The target was a putative phosphopantetheine attachment site from Streptomyces, possibly a single domain of its protein.

Target sequence: MTGQQITEAQTAHPDNLAVAWVGELLEESDLSAQDNFLDLGGHSVLALELSERVKKDLGVDLDMQILFERSIGEALADAVTRARTAK

Starting minibinder: STLEILERLLKEAEDIKEEYKNGKPEKRLSFLKDPEEGIKKAEKAIKLLKELIEENKKKKKKKN

The two are predicted to dock like this:
Amino acid sequence: MTGQQITEAQTAHPDNLAVAWVGELLEESDLSAQDNFLDLGGHSVLALELSERVKKDLGVDLDMQILFERSIGEALADAVTRARTAK
Amino acid sequence: STLEILERLLKEAEDIKEEYKNGKPEKRLSFLKDPEEGIKKAEKAIKLLKELIEENKKKKKKKN
């Protein structure tokens, strides 16, 4: 039957983006969207690298305070929500 | 607390800047070995963190 999906943003759940992008940045494969960026070994310069990726791919600024205080999944969820609201 | 986290990150960003200036960045910086770019990114991080610290200090004073 005709099941169609617009797959660009739909297959990229914020948790999956967080795990993929943070894992790539930190070269870590054993991580969860519920992990905190700093607990995973991130620091502020790496946070800026992640923010540049978010700006490039989502068109918004990553909220650094959420990234530092919350999970990487929560940080990407905030960014995705703002990206979707801007359009 | 938020301010404690931000102040620790600021100190680390300043240490990172000094490591690049001294030409001996530690292993956690292996992703970026160019000292000029390392200094620039560390300076960006310092600026961001100072702004976040000031914003959080203003919030606490208003909630007095």

All structures and binding outcomes here were predicted by computation, and none came from an assay.

The first mutant put phenylalanine in place of Leu6, in the binder's first helix, and alanine in place of Lys44, in its second. Leu6 had grazed target Phe68, and Lys44 had rested on target Leu48. In the prediction, it seemed to bind about as strongly as the starting design, which was retained. The ring lay against target Gln65 and Phe68 while alanine hardly reached Leu48, so a gain may have offset a loss.

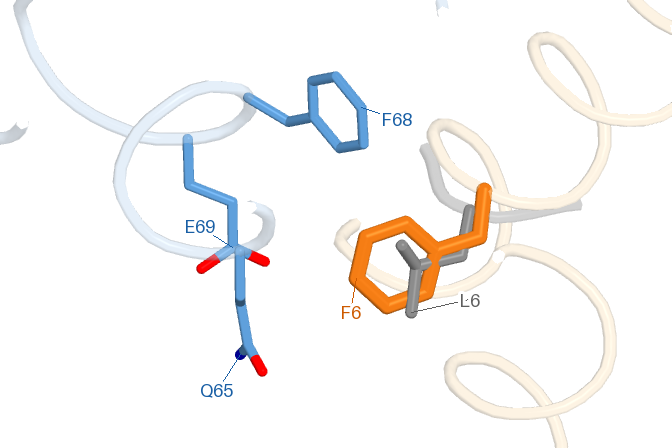
Phenylalanine (orange) in place of binder Leu6 (gray), with target Gln65, Phe68 and Glu69 (blue). These views use one predicted model apiece and draw its polar contacts as dashes; some don't hold up in repeat predictions, and the text doesn't count them.

The second mutant had phenylalanine in place of both Leu9, which sat against target Leu38 and Phe68, and Ala42, which brushed target Val45. The predicted outcome was a far looser binder than the starting design. It could not be placed reliably on the target, perhaps because one or both rings lacked room.

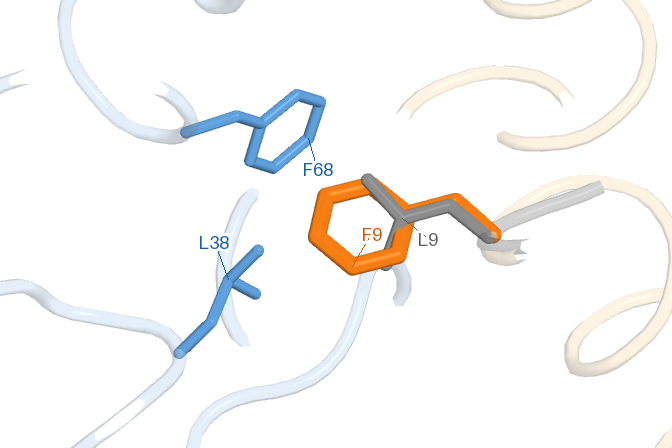
Phenylalanine in place of binder Leu9, laid onto the earlier design's pose, with target Leu38 and Phe68.

Next came phenylalanine in place of Lys44 and histidine in place of Ala45, neighbours that had contacted target Leu48 and Ser44, respectively. With these introduced, predicted affinity fell sharply. No dependable complex emerged. Position 45 may lie too close to the target to hold a ring, though either substitution could have been responsible.

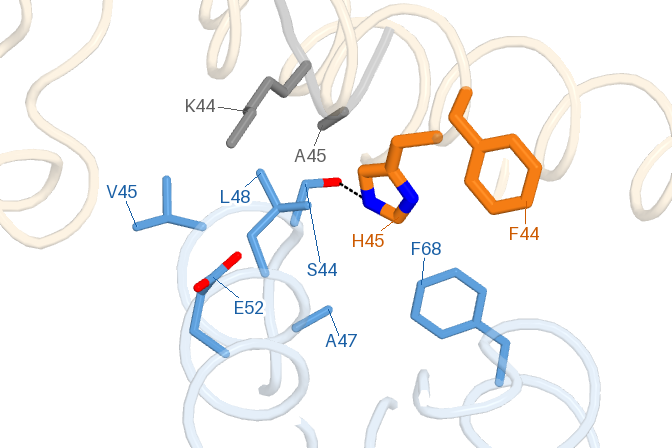
Histidine in place of binder Ala45 and phenylalanine in place of Lys44, with target Ser44, Val45 and Leu48.

The fourth mutant carried leucine in place of Ala13, which skimmed target Ser44, and tyrosine in place of Leu49, which leaned on target Phe68. As modelled, it seemed to bind far less strongly than the starting design. Its placement was uncertain, but both side chains had grown, making crowding plausible.

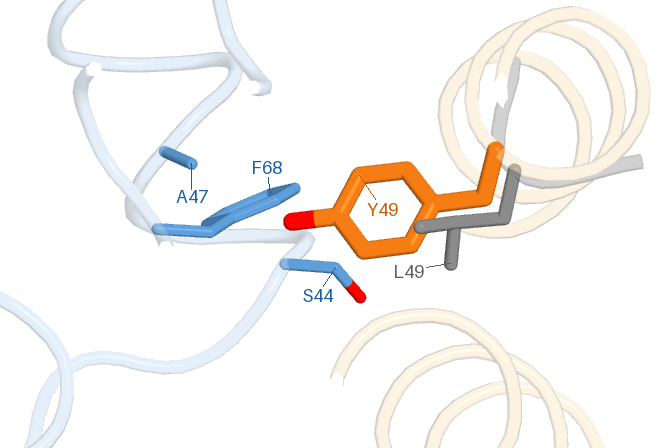
Tyrosine in place of binder Leu49, laid onto the earlier design's pose, with target Ser44, Ala47 and Phe68.

The fifth put tyrosine in place of Arg28, in the loop between the helices, and tryptophan in place of Ala42, near target Val45. Arg28 had lain against target His43 and shared a backbone hydrogen bond with it. The computed outcome was much looser binding. There was no trustworthy pose to inspect, although a second setback with a ring at position 42 suggested limited space there.

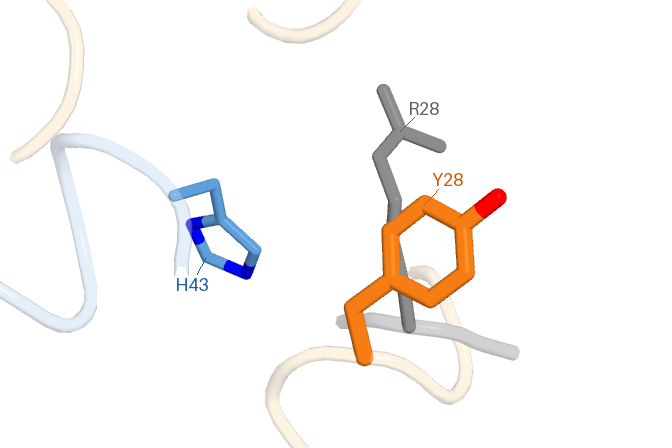
Tyrosine in place of binder Arg28, laid onto the earlier design's pose, with target His43.

The sixth combined valine in place of Leu9, phenylalanine in place of Glu12 and lysine in place of Arg28. Leu9 had covered target Leu38 and Phe68, while Glu12 had grazed target His43 and Arg28 had held it. With these substitutions, predicted affinity fell. Valine kept leucine's partners and added a backbone hydrogen bond with target Ser44, but the new ring made only glancing contact. Both Lys28 and binder Phe31 lacked the earlier packing on His43, which may have been the larger cost.

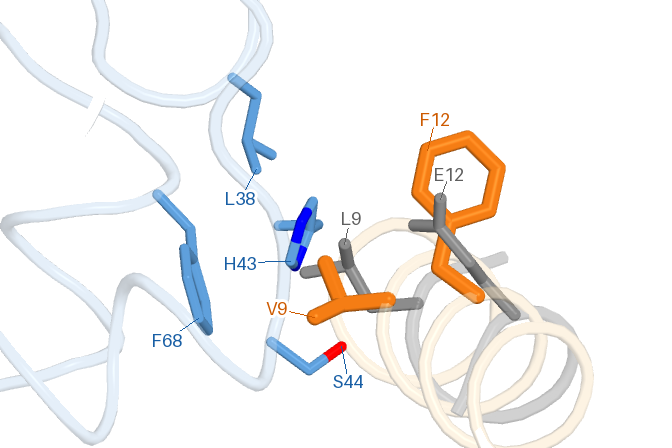
Valine in place of binder Leu9 and phenylalanine in place of Glu12, with target Leu38, His43, Ser44 and Phe68.

The seventh had lysine in place of Glu12, beside target His43, and glycine in place of Phe31, a loop residue spread across target His43, Val45, Leu46 and Glu49. In the model it seemed to bind less strongly than the starting design. Glycine made no lasting contact, and binder Arg28 released His43. Binder Lys12 reached His43, Leu29 met Val45 and Leu46, and Ala45 met Val45, but these apparently could not replace the broad aromatic surface.

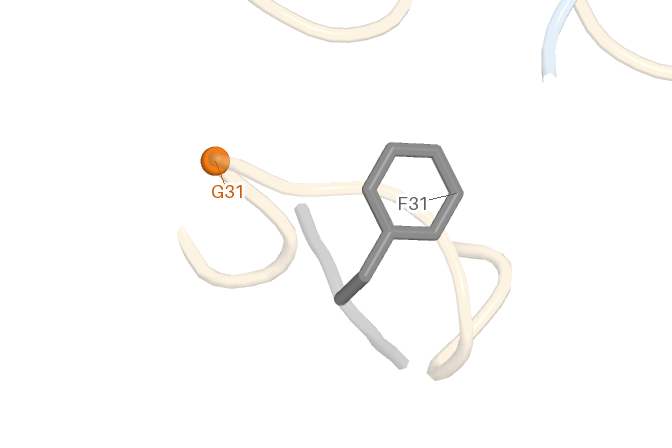
Glycine in place of binder Phe31, with the old binder laid onto the new pose and no target residue near enough to draw.

The eighth put isoleucine in place of Leu3, methionine in place of Ile5 and alanine in place of Lys44. Leu3 had no stable contact, Ile5 just reached target Leu38 and Phe68, and Lys44 lay on target Leu48. The predicted outcome was a tighter binder, and it became the best design so far, with all three substitutions carried forward. Met5 settled against target Leu38, Phe68 and Glu69, whereas Ile3 stayed clear and Ala44 only grazed Leu48. Methionine's longer, flexible chain may have filled the hydrophobic patch better, though it was not tested alone.

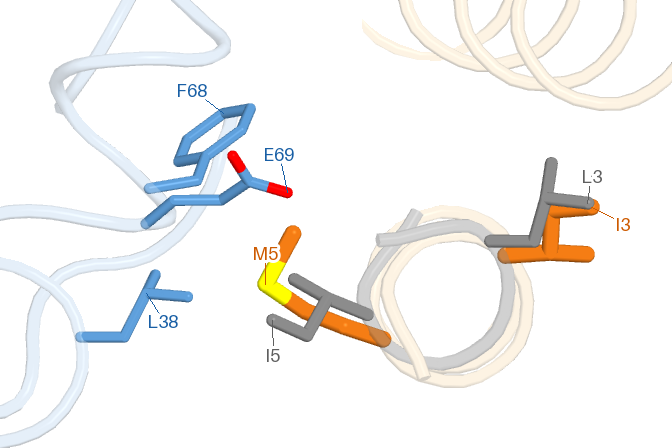
Methionine in place of binder Ile5 and isoleucine in place of Leu3, with target Leu38, Phe68 and Glu69.

That design then received proline in place of Thr2, phenylalanine in place of Leu6 and aspartate in place of Glu43. Thr2 had hydrogen-bonded to target Glu69, Leu6 now rested on target Phe68, and Glu43 was off the interface. With these introduced, predicted affinity held steady, and none was kept. Proline lost the hydrogen bond while Phe6 met target Gln65 and Phe68, possibly an even trade.

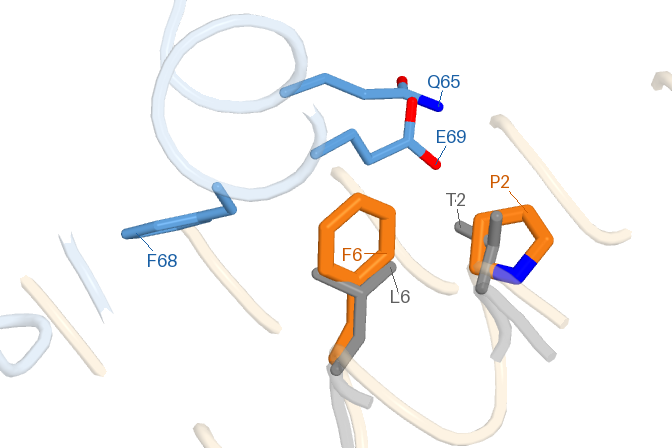
Phenylalanine in place of binder Leu6 and proline in place of Thr2, with target Gln65, Phe68 and Glu69.

The tenth mutant had leucine in place of Thr2, the partner of target Glu69, and tyrosine in place of Lys41, which formed salt bridges with target Glu49 and Glu52. By prediction, it seemed to bind less strongly than the best design so far. Leu2 lay against Glu69, which binder Met5 no longer covered, and Tyr41 against target Leu48, Glu49 and Glu52. Neutral packing was probably a poor exchange for charge pairing and hydrogen bonding at these acidic sites.

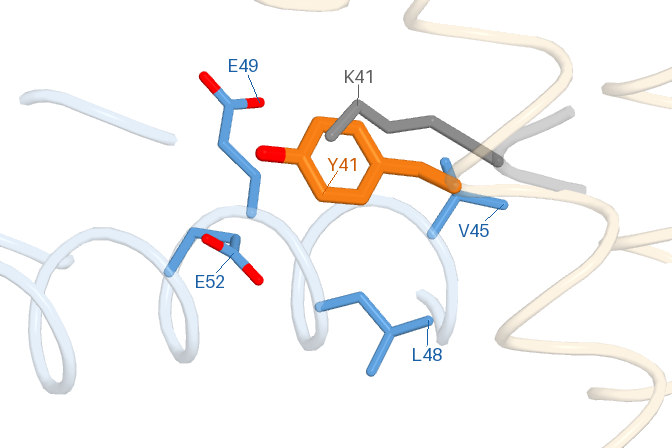
Tyrosine in place of binder Lys41, with target Val45, Leu48, Glu49 and Glu52.

The eleventh altered the first helix, with leucine in place of Met5, methionine in place of Leu9 and asparagine in place of Ile16. Met5 and Leu9 had shared target Leu38 and Phe68, and Ile16 had covered target His43 and Val45. The modelled outcome was a far looser binder. Met9 stayed engaged, but Leu5 and Asn16 kept only faint contacts, and binder Phe31 left His43 and Val45. Thinner hydrophobic packing on both patches was the likely cause.

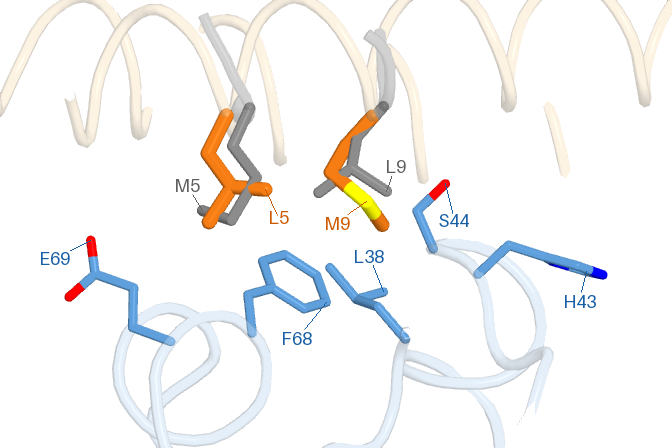
Methionine in place of binder Leu9 and leucine in place of Met5, with target Leu38, Ser44, Phe68 and Glu69.

The twelfth put glutamate in place of Ala44, which brushed target Leu48, and isoleucine in place of Glu55, which had no regular partner. With both introduced, computed affinity was about unchanged, and neither was adopted. Glu44 sat near the like charge of target Glu52, and binder Lys41 lost its packing on target Glu49. Position 44 was perhaps peripheral enough to tolerate the repulsion.

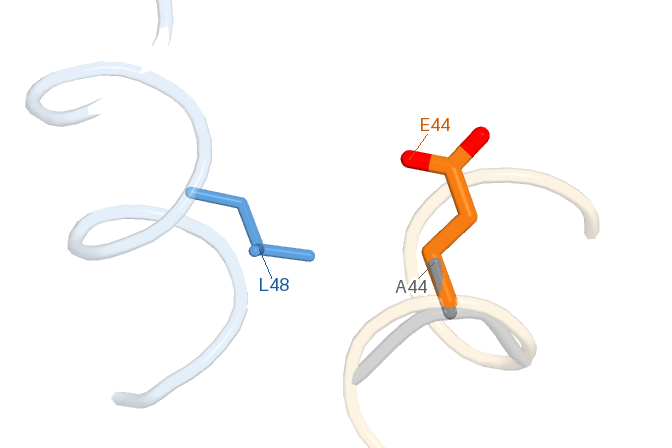
Glutamate in place of binder Ala44, with target Leu48.

The thirteenth carried histidine in place of Thr2 and asparagine in place of Met5. Both old residues had contacted target Glu69, and Met5 also target Leu38 and Phe68. As computed, it seemed to bind less strongly than the best design so far. Histidine preserved the hydrogen bond to Glu69, but asparagine lost contact, suggesting that a short polar side chain suited this greasy patch poorly.

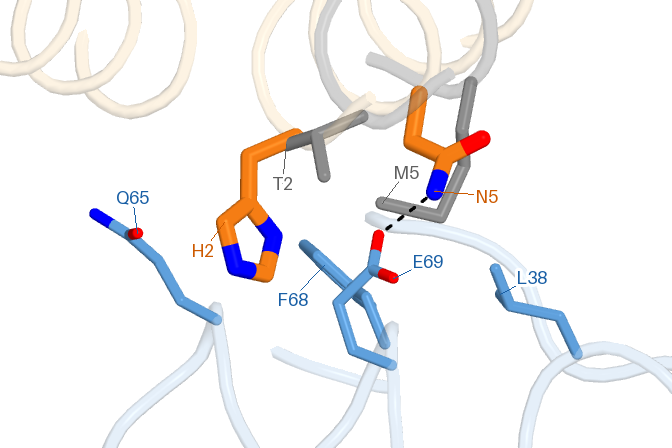
Asparagine in place of binder Met5 and histidine in place of Thr2, with target Leu38, Gln65, Phe68 and Glu69.

The fourteenth had glycine in place of Glu19, a first-helix residue off the interface, and serine in place of Arg28, which lay on target His43. The prediction was for tighter binding, and both substitutions entered the best design so far. Ser28 hydrogen-bonded to His43, and binder Glu12 closed on the same residue. Binder Leu29 took over target His43 and Val45 from Phe31. The smaller serine may have let the loop resettle, although Gly19, still without contacts, could have contributed flexibility.

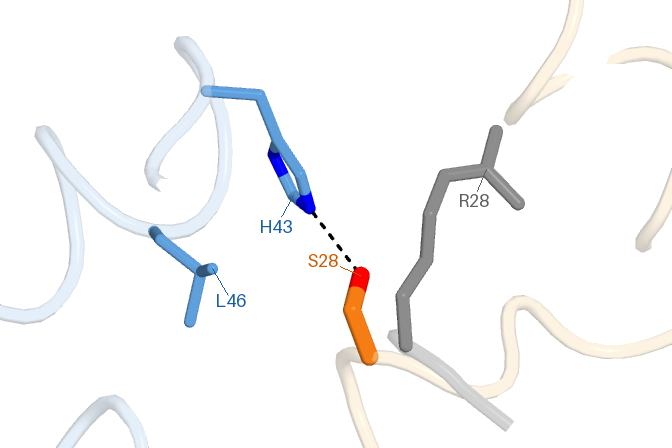
Serine in place of binder Arg28, with target His43 and Leu46.

The fifteenth put phenylalanine in place of Leu9, on target Leu38 and Phe68, and lysine in place of Leu49, which now rested on target Ser44. With these introduced, predicted affinity dropped steeply. As with the earlier Phe9 mutant, no reliable pose was found, which cast suspicion on the ring without clearing the lysine.

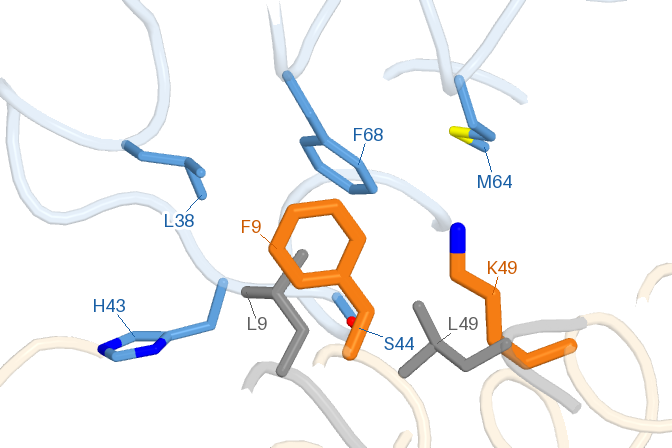
Phenylalanine in place of binder Leu9 and lysine in place of Leu49, with target Leu38, Ser44 and Phe68.

The sixteenth had methionine in place of Leu49, against target Ser44, and glutamate in place of Lys57, which made no lasting contact. In the model it seemed to bind about as strongly as the best design so far, which was retained. Met49 kept Ser44 and reached target Phe68, while Glu57 stayed clear. The extra hydrophobic contact apparently added little.

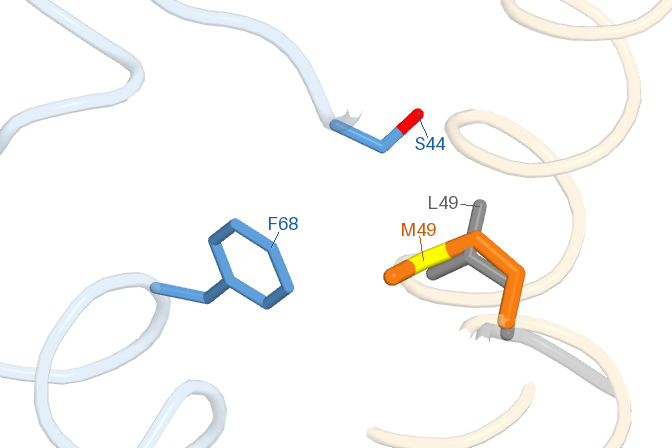
Methionine in place of binder Leu49, with target Ser44 and Phe68.

The seventeenth put isoleucine in place of Leu9, on target Leu38 and Phe68, and aspartate in place of Ser30, a loop residue hydrogen-bonded to target Glu27. The expected outcome was a looser binder. Ile9 kept both partners, but Asp30 disengaged, and binder Met5, Glu12 and Phe31 lost their packing on target Leu38, His43 and Leu25, respectively. Repulsion from Glu27 and isoleucine's branching near the backbone were both possible causes.

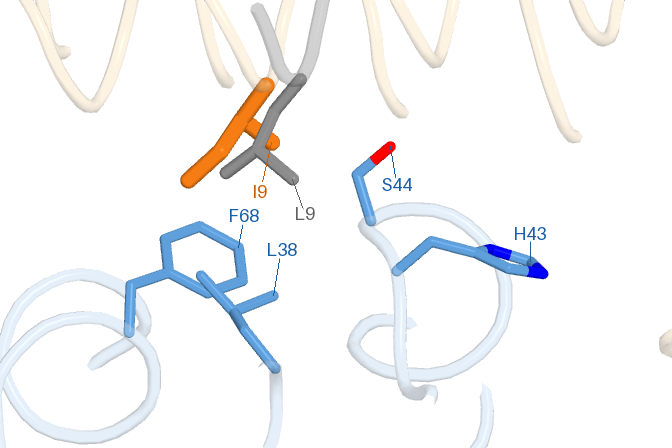
Isoleucine in place of binder Leu9, with target Leu38, His43, Ser44 and Phe68.

The eighteenth carried glutamine in place of Ile16, which covered target His43 and Val45, and methionine in place of Ala44, which skimmed target Leu48. With this pair introduced, modelled affinity fell a long way. Both new side chains made only light contact, and binder Glu12, Leu29 and Ser30 let go of target His43, Leu46 and Glu27, respectively. Together with the asparagine mutant, this suggested that a hydrophobic residue at position 16 helped seat the loop.

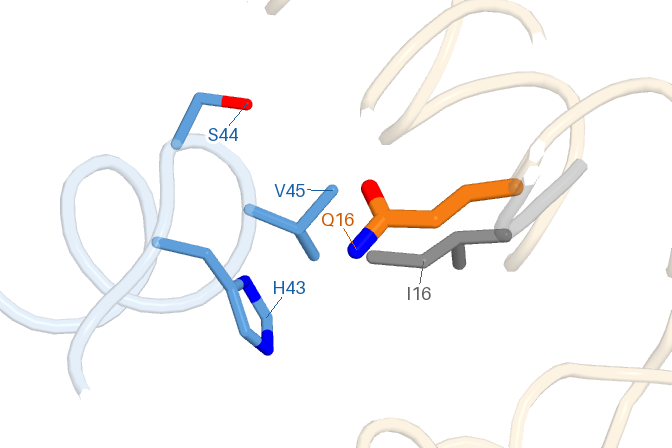
Glutamine in place of binder Ile16, with target His43, Ser44 and Val45.

The nineteenth put isoleucine in place of Leu32, a loop residue without a stable partner, and aspartate in place of Leu49, against target Ser44. In the prediction it seemed to bind more strongly than the best design so far, and both substitutions were kept. Asp49 hydrogen-bonded to Ser44, binder Leu9 reached target His43, and binder Leu52 met target Phe68, although binder Ser30 lost its bond to target Glu27. A short carboxylate plausibly suited the serine hydroxyl better than leucine, methionine, tyrosine or lysine had. Ile32 stayed off the target, but an indirect effect could not be excluded.

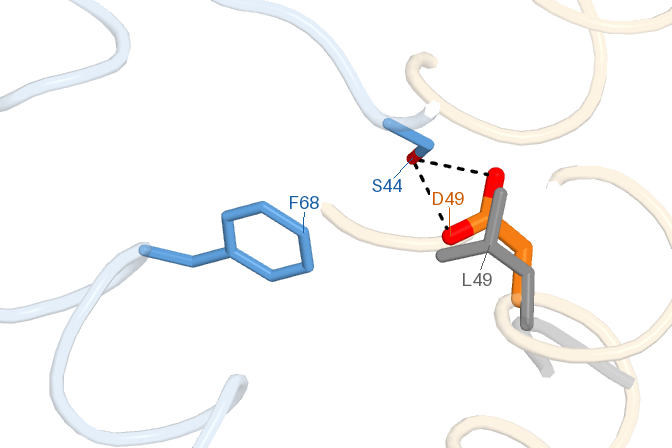
Aspartate in place of binder Leu49, with target Ser44 and Phe68.

That mutant was the best overall, predicted to bind far better than the start and with a confidently modelled interface. It differed from the start by Ile3, Met5, Gly19, Ser28, Ile32, Ala44 and Asp49.

Final sequence: STIEMLERLLKEAEDIKEGYKNGKPEKSLSFIKDPEEGIKKAEAAIKLDKELIEENKKKKKKKN

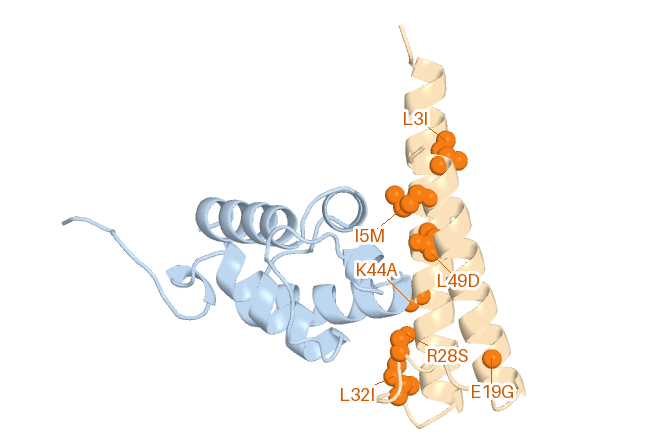
The whole final complex, with the target pale blue, the binder pale orange and side chains that differ from the start as orange spheres.

The predictions favored hydrophobic cover for two target patches. Around target Leu38 and Phe68, this came from a long, flexible Met5 and the binder's leucines at 6, 9 and 52. Around target His43, Val45 and Leu46, it came from binder Ile16, Leu29 and the aromatic Phe31. The binder's small Ala45 fitted against target Ser44 and Val45, and its Leu48 against target Leu48 and Met64. The favored polar pairings set a positive Lys41 against target Glu49 and Glu52, with hydrogen bonds from binder Thr2, Ser28, Asp49 and Asn56 to target Glu69, His43, Ser44 and Gln65, respectively.

The predictions disfavored polar amides at binder positions 5 and 16, every replacement tried for Leu9, bulk at 13, 42 and 45, an acid at 30, and loss of Phe31 or Lys41. Because substitutions always came in groups, each of these preferences remained an inference, best supported where several mutants agreed.